# Shaping a minibinder against a single-stranded DNA-binding protein

The starting design is a 63-residue minibinder made of two helices joined by a loop, and it has no reliable predicted position on its target, the single-stranded DNA-binding protein from Oscillospiraceae. All structures and binding outcomes here are computed, and none is measured.

Target sequence: MNSVNIMGRIATDLTLRPVRSSAGVVLNFRVAVDRYAGGGKVTDFIRCTAWGKTAERICTYLTKGNMIAISGSLTTGEYIDRNNIRRFTTDVFVKDFYFTGDKFRRSNEQNSPVYDDLSDFEEV

Starting binder sequence: MTNEELEEEMDRYFELFAEFMERNRESGQSPSMDSPEAQEAYAAYFMGWDLYDELQERLAREE

A model of the two together, with the target as the first chain:
């Protein structure tokens, strides 16, 4: 079983990126998760990847600074960085996300095609 | 390198990663960290994050 659940604040801008080999999209972002260790609070920045409709919905409803709850799986790996140093990685691949109850943003108000479709009198 | 050029390079790195992940996700196979393609994809991914952090630092200095 490989299952992880995290809750934290979106720590990076959310930019959907197209996948040119398909009609899909991907979203890479970081989630800041607080824990207490030693004599104080430590923040872990957890890298997350979301796909397709899930990625679109995250960008539609949430932004940097919002709380998000994520259900997904861990992926581990390593690579050689630009300084020729081996780095070990852990990333979360998002299966589902959840609103935390207090954050809700109507996606149609800021970047909604619906408002643009209604008239040019709605400035974007 | 300008902020705009840095951002374009950042986007290119993240797009390389996205293409790799989509190809491997659609095949029904989990990415293998041992393959040269996977290593290149993850290197690009982390280069993208390095550039993102650099861009955020520059913007903070330009306030």
């Amino acid at each position: 079983m490989n299952s992880v659940n995290i809750m934290g604040r979106i720590a990076t801008d959310l930019t959907l990126r197209p996948v040119r080999s398909s009609a899909g999209v991907v979203l890479n972002f970081r989630v800041a998760v607080d824990r207490y260790a030693g004599g104080g609070k430590v923040t872990d920045f957890i890298r997350c990847t979301a796909w397709g409709k899930t990625a679109e919905r995250i960008c539609t409803y949430l932004t940097k600074g919002n709380m998000i709850a994520i259900s997904g799986s861990l992926t581990t790996g390593e690579y050689i960085d630009r300084n020729n140093i081996r780095r070990f990685t852990t990333d979360v691949f998002v299966k589902d996300f959840y609103f935390t109850g207090d954050k809700f943003r109507r996606s149609n108000e800021q970047n909604s095609p619906v408002y643009d479709d209604l008239s040019d009198f709605e400035e974007v | 390198m300008t902020n705009e050029e840095l951002e374009e390079e950042m986007d290119r790195y993240f797009e390389l990663f996205a293409e790799f992940m989509e190809r491997n996700r659609e095949s029904g196979q989990s990415p293998s960290m041992d393959s040269p393609e996977a290593q290149e994809a993850y290197a690009a991914y982390f280069m993208g994050w390095d550039l993102y952090d650099e861009l955020q630092e520059r913007l903070a200095r330009e306030e």

Each candidate is made from, and compared with, the best design so far, called the baseline. Mutations are always in the binder.

## Candidate 1

The variant taking glutamate 19 and aspartate 53 to asparagine is predicted to lower affinity. Each helix loses a negative charge, but neither design docks convincingly, so contacts cannot explain the decline. The starting design remains the baseline.

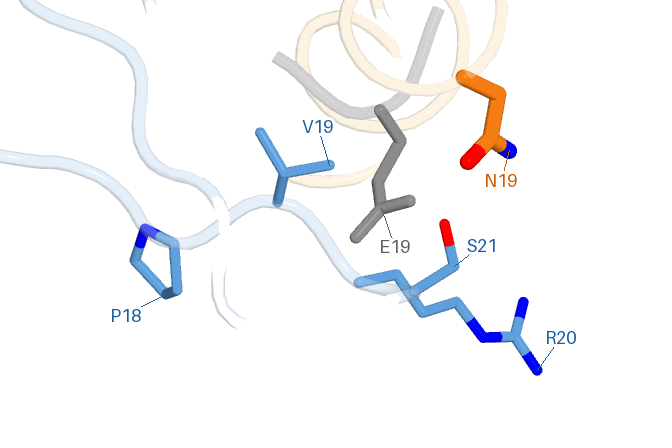
Glutamate 19 to asparagine, with the old side chain gray, the new one orange, and target Pro18, Val19, Arg20 and Ser21 blue. The close-ups each come from a single predicted structure, whose polar contacts are dashed; the text counts only contacts that most of the models share.

## Candidate 2

Mutating glutamate 15 to threonine and proline 31 to leucine makes the binder far superior in predicted binding. A defined complex appears, in which Thr15 on the first helix rests against target Val19 and Arg20 and hydrogen-bonds to the latter's backbone. Leu31, in the binder's loop, makes no lasting contact, though it could act through loop shape, so credit cannot be assigned. Both mutations are carried forward.

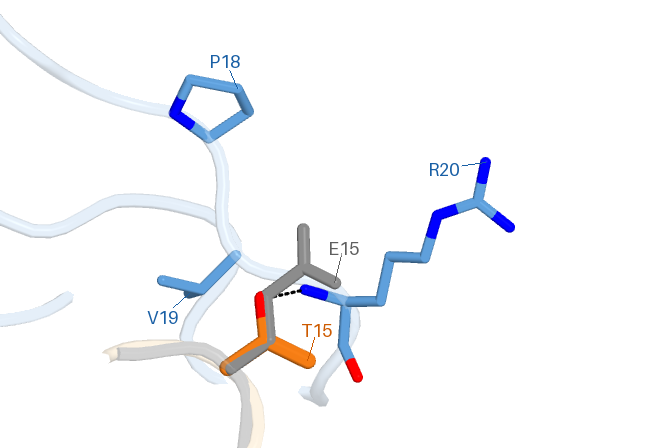
Glutamate 15 to threonine near target Val19 and Arg20, with the old binder laid onto the new pose.

## Candidate 3

Four mutations are made: threonine 15 to phenylalanine, phenylalanine 17 to tryptophan, phenylalanine 46 to isoleucine and aspartate 50 to tyrosine. The predicted outcome is a steep decline. In the baseline, Phe17 lies against target Trp51 and Phe93, while binder Phe46 and Asp50 meet target Tyr79. Reshaping so much of the interface probably spoils the fit, and the candidate, no longer reliably placed, is dropped.

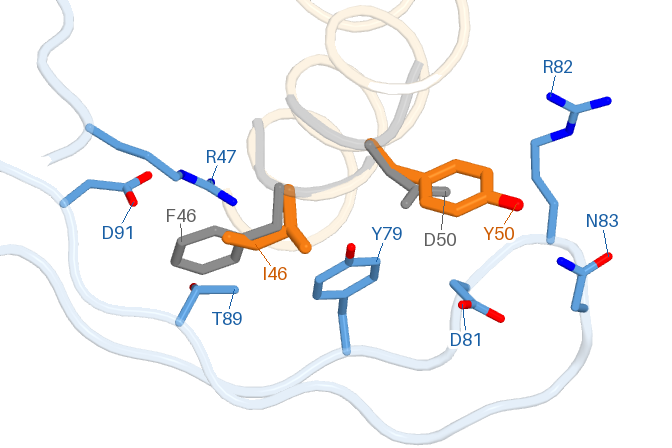
Phenylalanine 46 to isoleucine and aspartate 50 to tyrosine, laid onto the earlier pose near target Tyr79 and Asp81.

## Candidate 4

Glutamate 22 to aspartate is predicted to enhance affinity. The glutamate hydrogen-bonds to the backbone of target Ser22. Aspartate, one carbon shorter, keeps that bond, adds one to the serine's side chain and nestles against it, while binder Arg25 gains a bond to the same serine. The shorter reach seems to suit this target loop, and Asp22 joins the baseline.

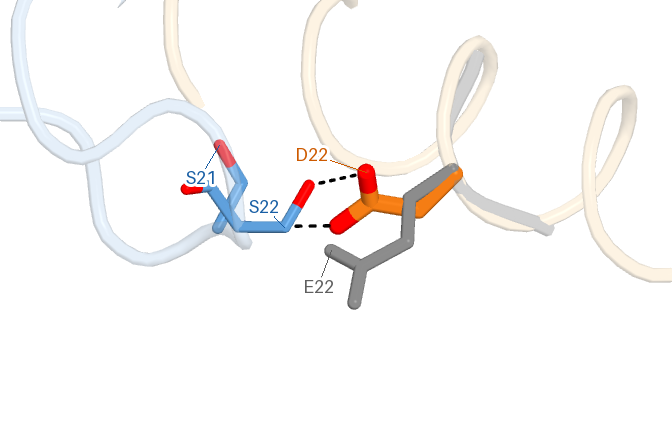
Glutamate 22 to aspartate beside target Ser21 and Ser22.

## Candidate 5

Changing asparagine 24 to valine, phenylalanine 46 to tyrosine, methionine 47 to leucine and tyrosine 52 to isoleucine leaves predicted binding on par with the baseline. Tyr46 gains a hydrogen bond to the backbone of target Thr76, but Ile52 cannot keep the one to target Asn28. Target Arg17 also loses packing with binder Glu7 and its salt bridge to binder Asp11. Gains and losses may cancel, and the baseline stands.

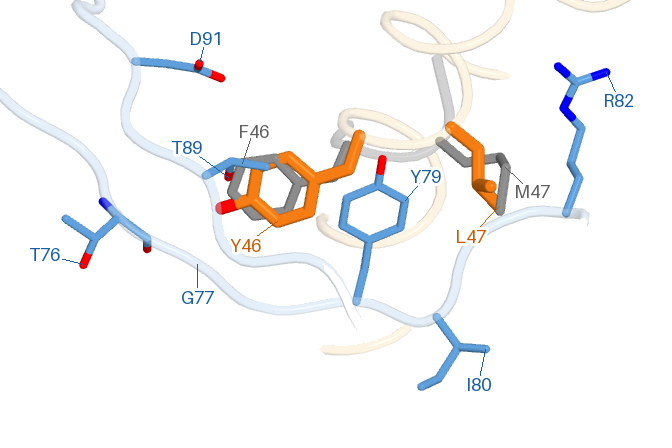
Phenylalanine 46 to tyrosine and methionine 47 to leucine near target Thr76, Gly77 and Tyr79.

## Candidate 6

Methionine 10, aspartate 11 and tyrosine 52 all change to isoleucine, and glutamate 19 to glutamine. The predicted outcome is an improvement. All three isoleucines touch target Arg17, plausibly covering its nonpolar stem, although the salt bridge from position 11 and the hydrogen bond from position 52 disappear. Gln19 bonds to the backbone of target Arg20, a residue the glutamate only grazes, while binder Thr15 loses its own bond there. All four mutations are kept, with their separate contributions unknown.

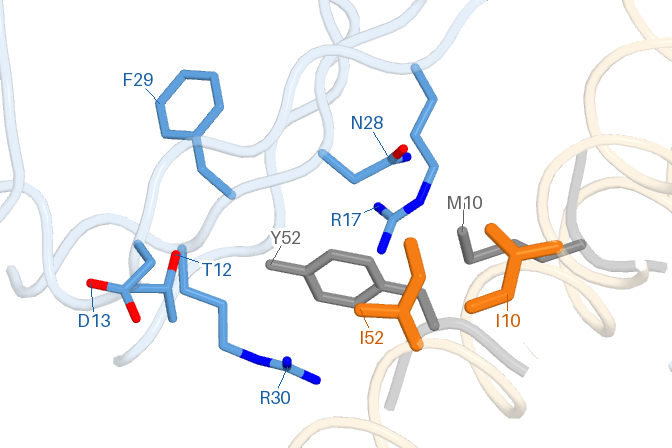
Tyrosine 52 and methionine 10 to isoleucine near target Arg17 and Asn28.

## Candidate 7

The variant with alanine 18 to tyrosine, phenylalanine 46 to glutamine, tryptophan 49 to aspartate and glutamate 54 to tryptophan is predicted to lower affinity sharply. It has no dependable placement and is discarded. The baseline's Trp49 spreads over target Asn28, Phe29 and Arg47, a surface aspartate is probably too small to cover. Tyrosine at binder position 18 may also crowd target Trp51.

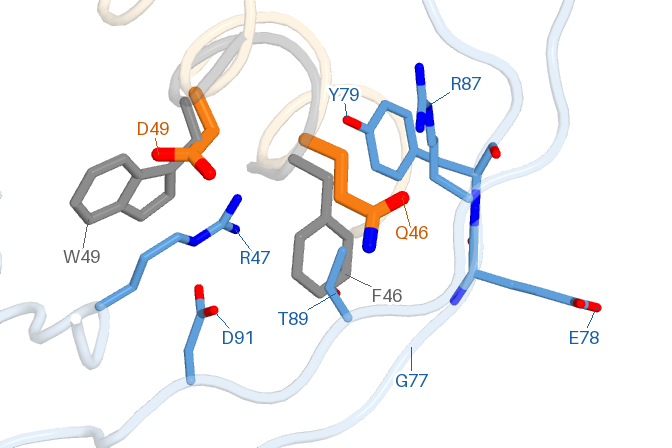
Tryptophan 49 to aspartate and phenylalanine 46 to glutamine, laid onto the earlier pose near target Arg47, Tyr79 and Asp91.

## Candidate 8

Mutating glutamate 26 to arginine, methionine 33 to glutamine, and alanine 43 and methionine 47 to leucine gives superior predicted binding. Ala43 has no stable contact and Met47 only brushes target Ile80 and Arg82, whereas both leucines settle against target Tyr79. Nonpolar cover for that ring is a likely explanation, though the other two mutations could help without touching the target. This becomes the baseline.

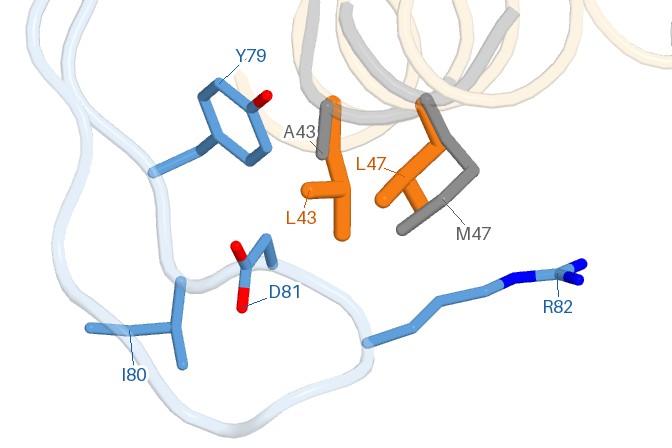
Methionine 47 and alanine 43 to leucine near target Tyr79, Ile80 and Arg82.

## Candidate 9

The mutations are arginine 25 to glutamate, glutamate 37 to aspartate, glutamine 56 to aspartate and arginine 58 to glutamine. Predicted binding is essentially unchanged. Position 25 loses its hydrogen bond to target Ser22, and the others have no persistent contact before or after. None is adopted.

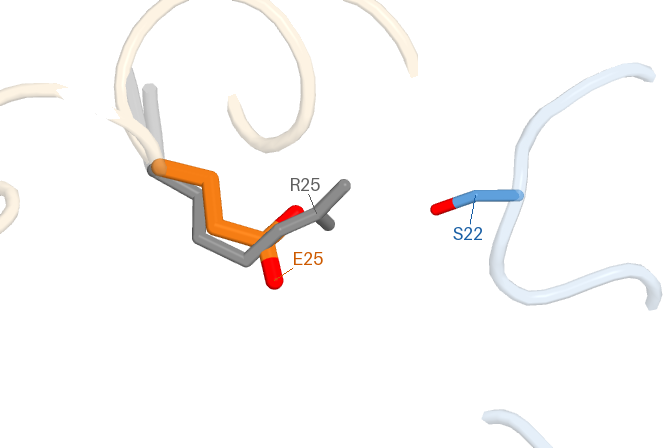
Arginine 25 to glutamate near target Ser22.

## Candidate 10

Tyrosine 45 to methionine with phenylalanine 46 to leucine is predicted to lower affinity greatly. Binder Tyr45 hydrogen-bonds to target Thr49 and Asp91 and leans on target Phe93; methionine loses all of this and merely skims target Trp51. Leu46 keeps the phenylalanine's partners and adds others. Suspicion therefore falls on position 45, although neither mutation is tested alone. The baseline is retained.

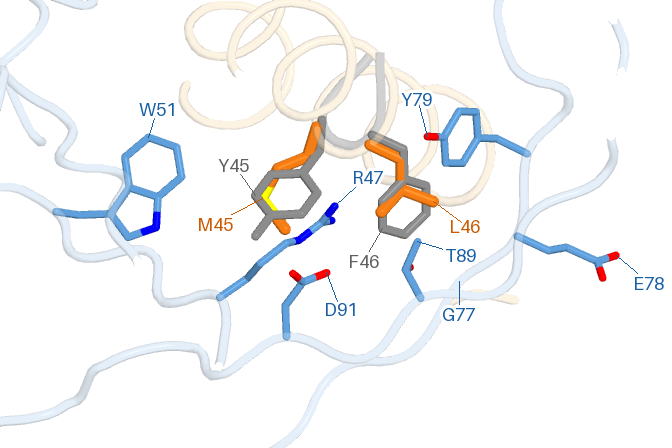
Phenylalanine 46 to leucine and tyrosine 45 to methionine near target Trp51, Tyr79 and Asp91.

## Candidate 11

Changing threonine 15 to valine, aspartate 22 to glutamate, tryptophan 49 to glutamine and aspartate 50 to tyrosine makes predicted binding far inferior. No convincing complex forms. The set undoes the favorable shortening at position 22, removes the indole that bonds to target Thr49 and replaces the carboxylate that bonds to target Tyr79. Any of these could contribute, and nothing is kept.

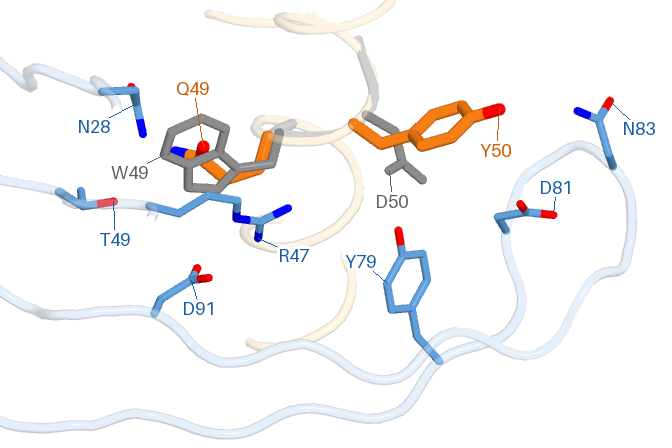
Tryptophan 49 to glutamine and aspartate 50 to tyrosine, laid onto the earlier pose near target Asn28, Thr49 and Tyr79.

## Candidate 12

Glutamate 7 changes to aspartate, isoleucine 11 to valine, and threonine 15 and leucine 43 to tyrosine. The predicted outcome is a decline. Asp7 keeps the salt bridge to target Arg17 but loses the packing, and Val11 no longer reaches target Pro18. Both tyrosines retain their predecessors' partners, and Tyr43 adds a bond to the backbone of target Ile80. Thinner packing may outweigh that gain, and the baseline holds.

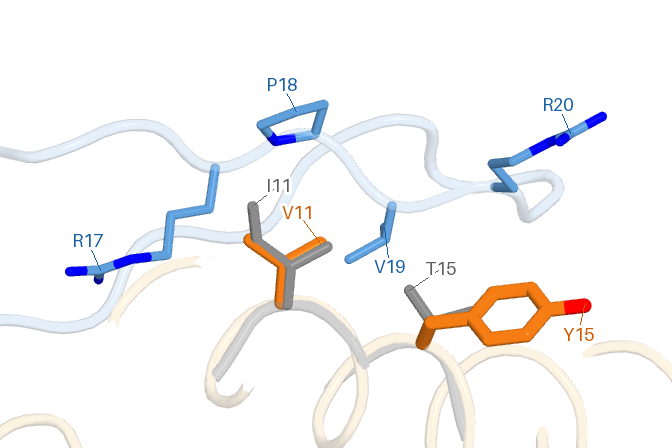
Isoleucine 11 to valine and threonine 15 to tyrosine along target Arg17 to Arg20.

## Candidate 13

The variant with glutamate 9 and isoleucine 10 to tryptophan, methionine 21 to serine and leucine 51 to aspartate has much lower predicted affinity. Its position on the target is uncertain, and it is set aside. Tryptophan may be too bulky where binder Ile10 meets target Arg17, and serine too small and polar to replace binder Met21 against target Trp51.

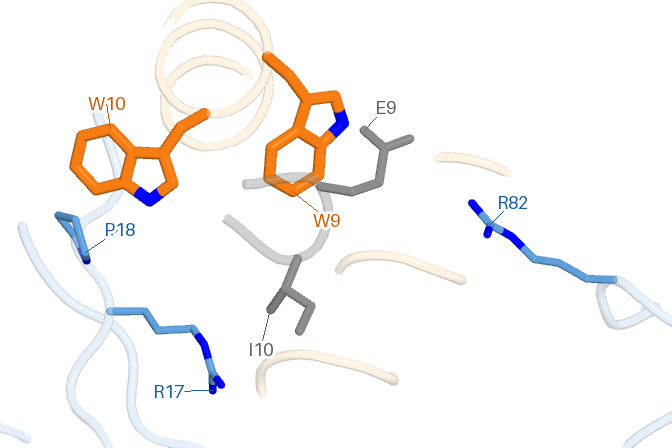
Glutamate 9 and isoleucine 10 to tryptophan, laid onto the earlier pose with target Arg17, Pro18 and Arg82.

## Candidate 14

Phenylalanine 46 to tyrosine leaves expected binding level with the baseline. The ring still covers target Gly77 and Tyr79 and now also reaches target Thr89. Glycine leaves room for a flat ring to approach the strand, and either ring apparently serves. Phe46 stays.

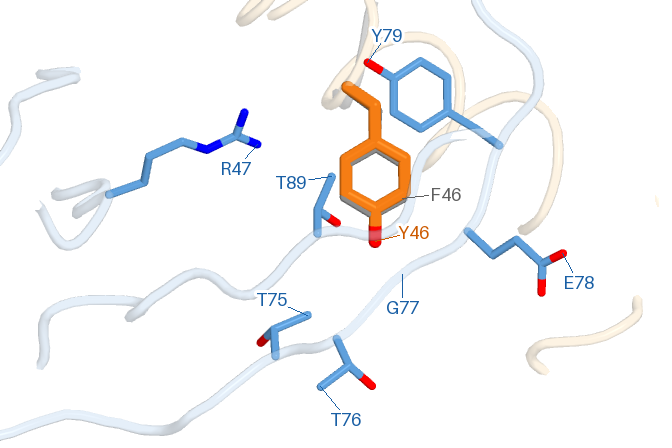
Phenylalanine 46 to tyrosine near target Gly77, Tyr79 and Thr89.

## Candidate 15

One mutation is made, tyrosine 42 to tryptophan, and predicted binding is about the same. Tyrosine hardly reaches target Thr75, whereas tryptophan lies against both it and target Phe93. The contacts do not explain why this brings no gain, and Tyr42 is retained.

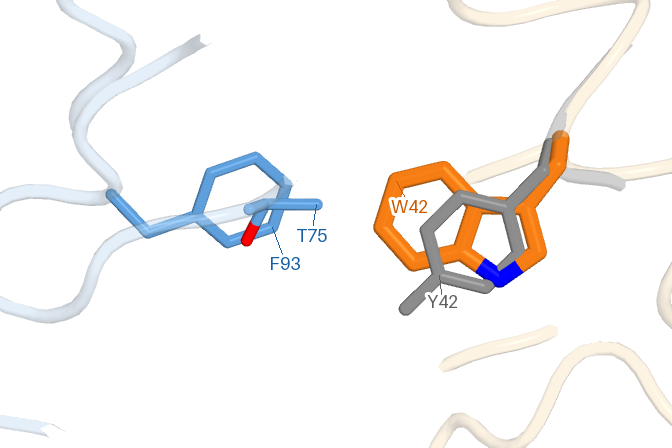
Tyrosine 42 to tryptophan near target Thr75 and Phe93.

## Candidate 16

Arginine 25 to glutamate, now alone, is predicted to preserve affinity. The hydrogen bond to target Ser22 disappears, as in candidate 9. It seems dispensable, perhaps because binder Asp22 already holds that serine. The baseline keeps arginine.

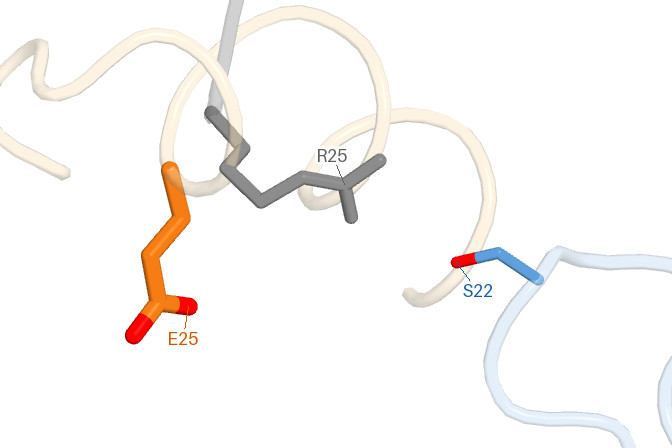
Arginine 25 to glutamate, shown with target Ser22.

## Candidate 17

Mutating glutamate 7 to aspartate, isoleucine 10 to glutamate, and alanine 18 and methionine 21 to valine puts predicted binding far below the baseline. The candidate lacks a settled binding mode and is not kept. Although glutamate could attract target Arg17, the mutations at 7 and 10 probably reduce its nonpolar cover. The valines favor helices less and may fit poorly against target Trp51.

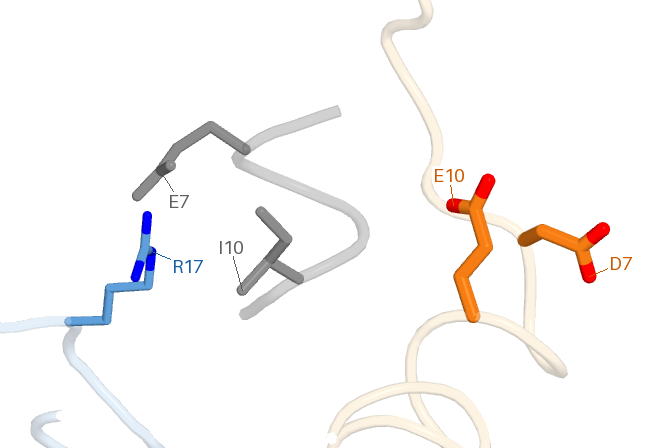
Isoleucine 10 to glutamate and glutamate 7 to aspartate, laid onto the earlier pose near target Arg17.

## Candidate 18

The mutations are leucine 16 to alanine, phenylalanine 17 to methionine, phenylalanine 46 to proline and glutamine 56 to glutamate. The predicted outcome is a large decline. Met17 loses target Phe93, and Pro46 loses target Gly77. Proline may also distort the second helix, which would fit binder Leu43 and Tyr45 parting from target Tyr79 and Phe93, respectively. A new salt bridge from Glu56 to target Arg30 does not compensate, and the baseline stands.

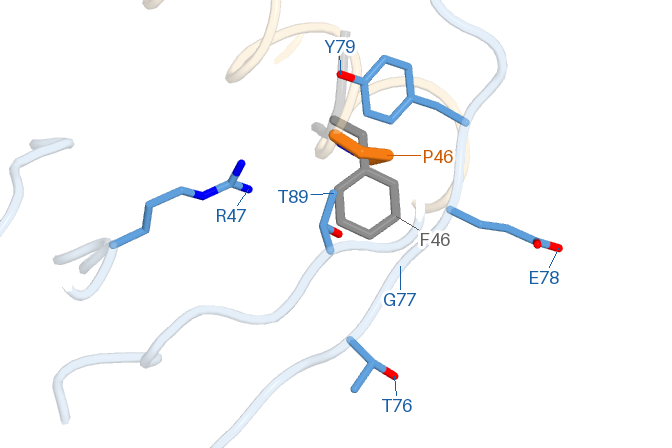
Phenylalanine 46 to proline near target Gly77 and Tyr79.

## The resulting design

The best design is candidate 8, which also carries the mutations of candidates 2, 4 and 6. Its interface is confidently modelled, and it is predicted to bind far better than the start.

Final binder sequence: MTNEELEEEIIRYFTLFAQFMDRNRRSGQSLSQDSPEAQEAYLAYFLGWDLIDELQERLAREE

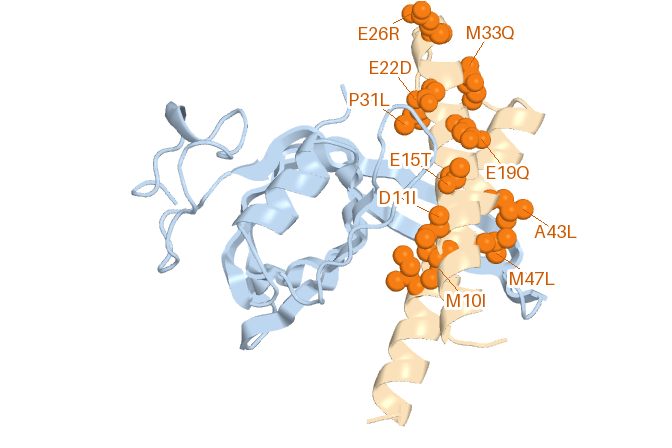
The whole final complex, with the target pale blue, the binder pale orange and side chains that differ from the start as orange spheres.

## What this target wants from a binder

On the first helix, the predictions favor Glu7, Ile10 and Ile11 around target Arg17, combining a salt bridge with nonpolar packing. Polar groups follow the target loop: binder Thr15 and Gln19 meet target Arg20, and at position 22 aspartate outperforms glutamate against target Ser22. Binder Phe17, Ala18 and Met21 offer target Trp51 a nonpolar face.

On the second helix, they favor aromatic side chains across the target's strands. Binder Tyr45 and Trp49 both pack and hydrogen-bond, and position 46 accepts phenylalanine or tyrosine. Binder Leu43, Leu47 and Asp50 surround target Tyr79, while binder Ile52 meets target Asn28 and binder Asp53 pairs with target Arg30.

The predictions discourage removing the rings at binder positions 17, 45, 46 and 49, shortening the side chains around target Arg17, putting bulky rings at positions 10, 15, 18 or 50, and placing proline within the second helix. These warnings come from combined mutations, so individual blame remains uncertain. Extra contact alone, as with tryptophan at position 42, need not improve predicted binding.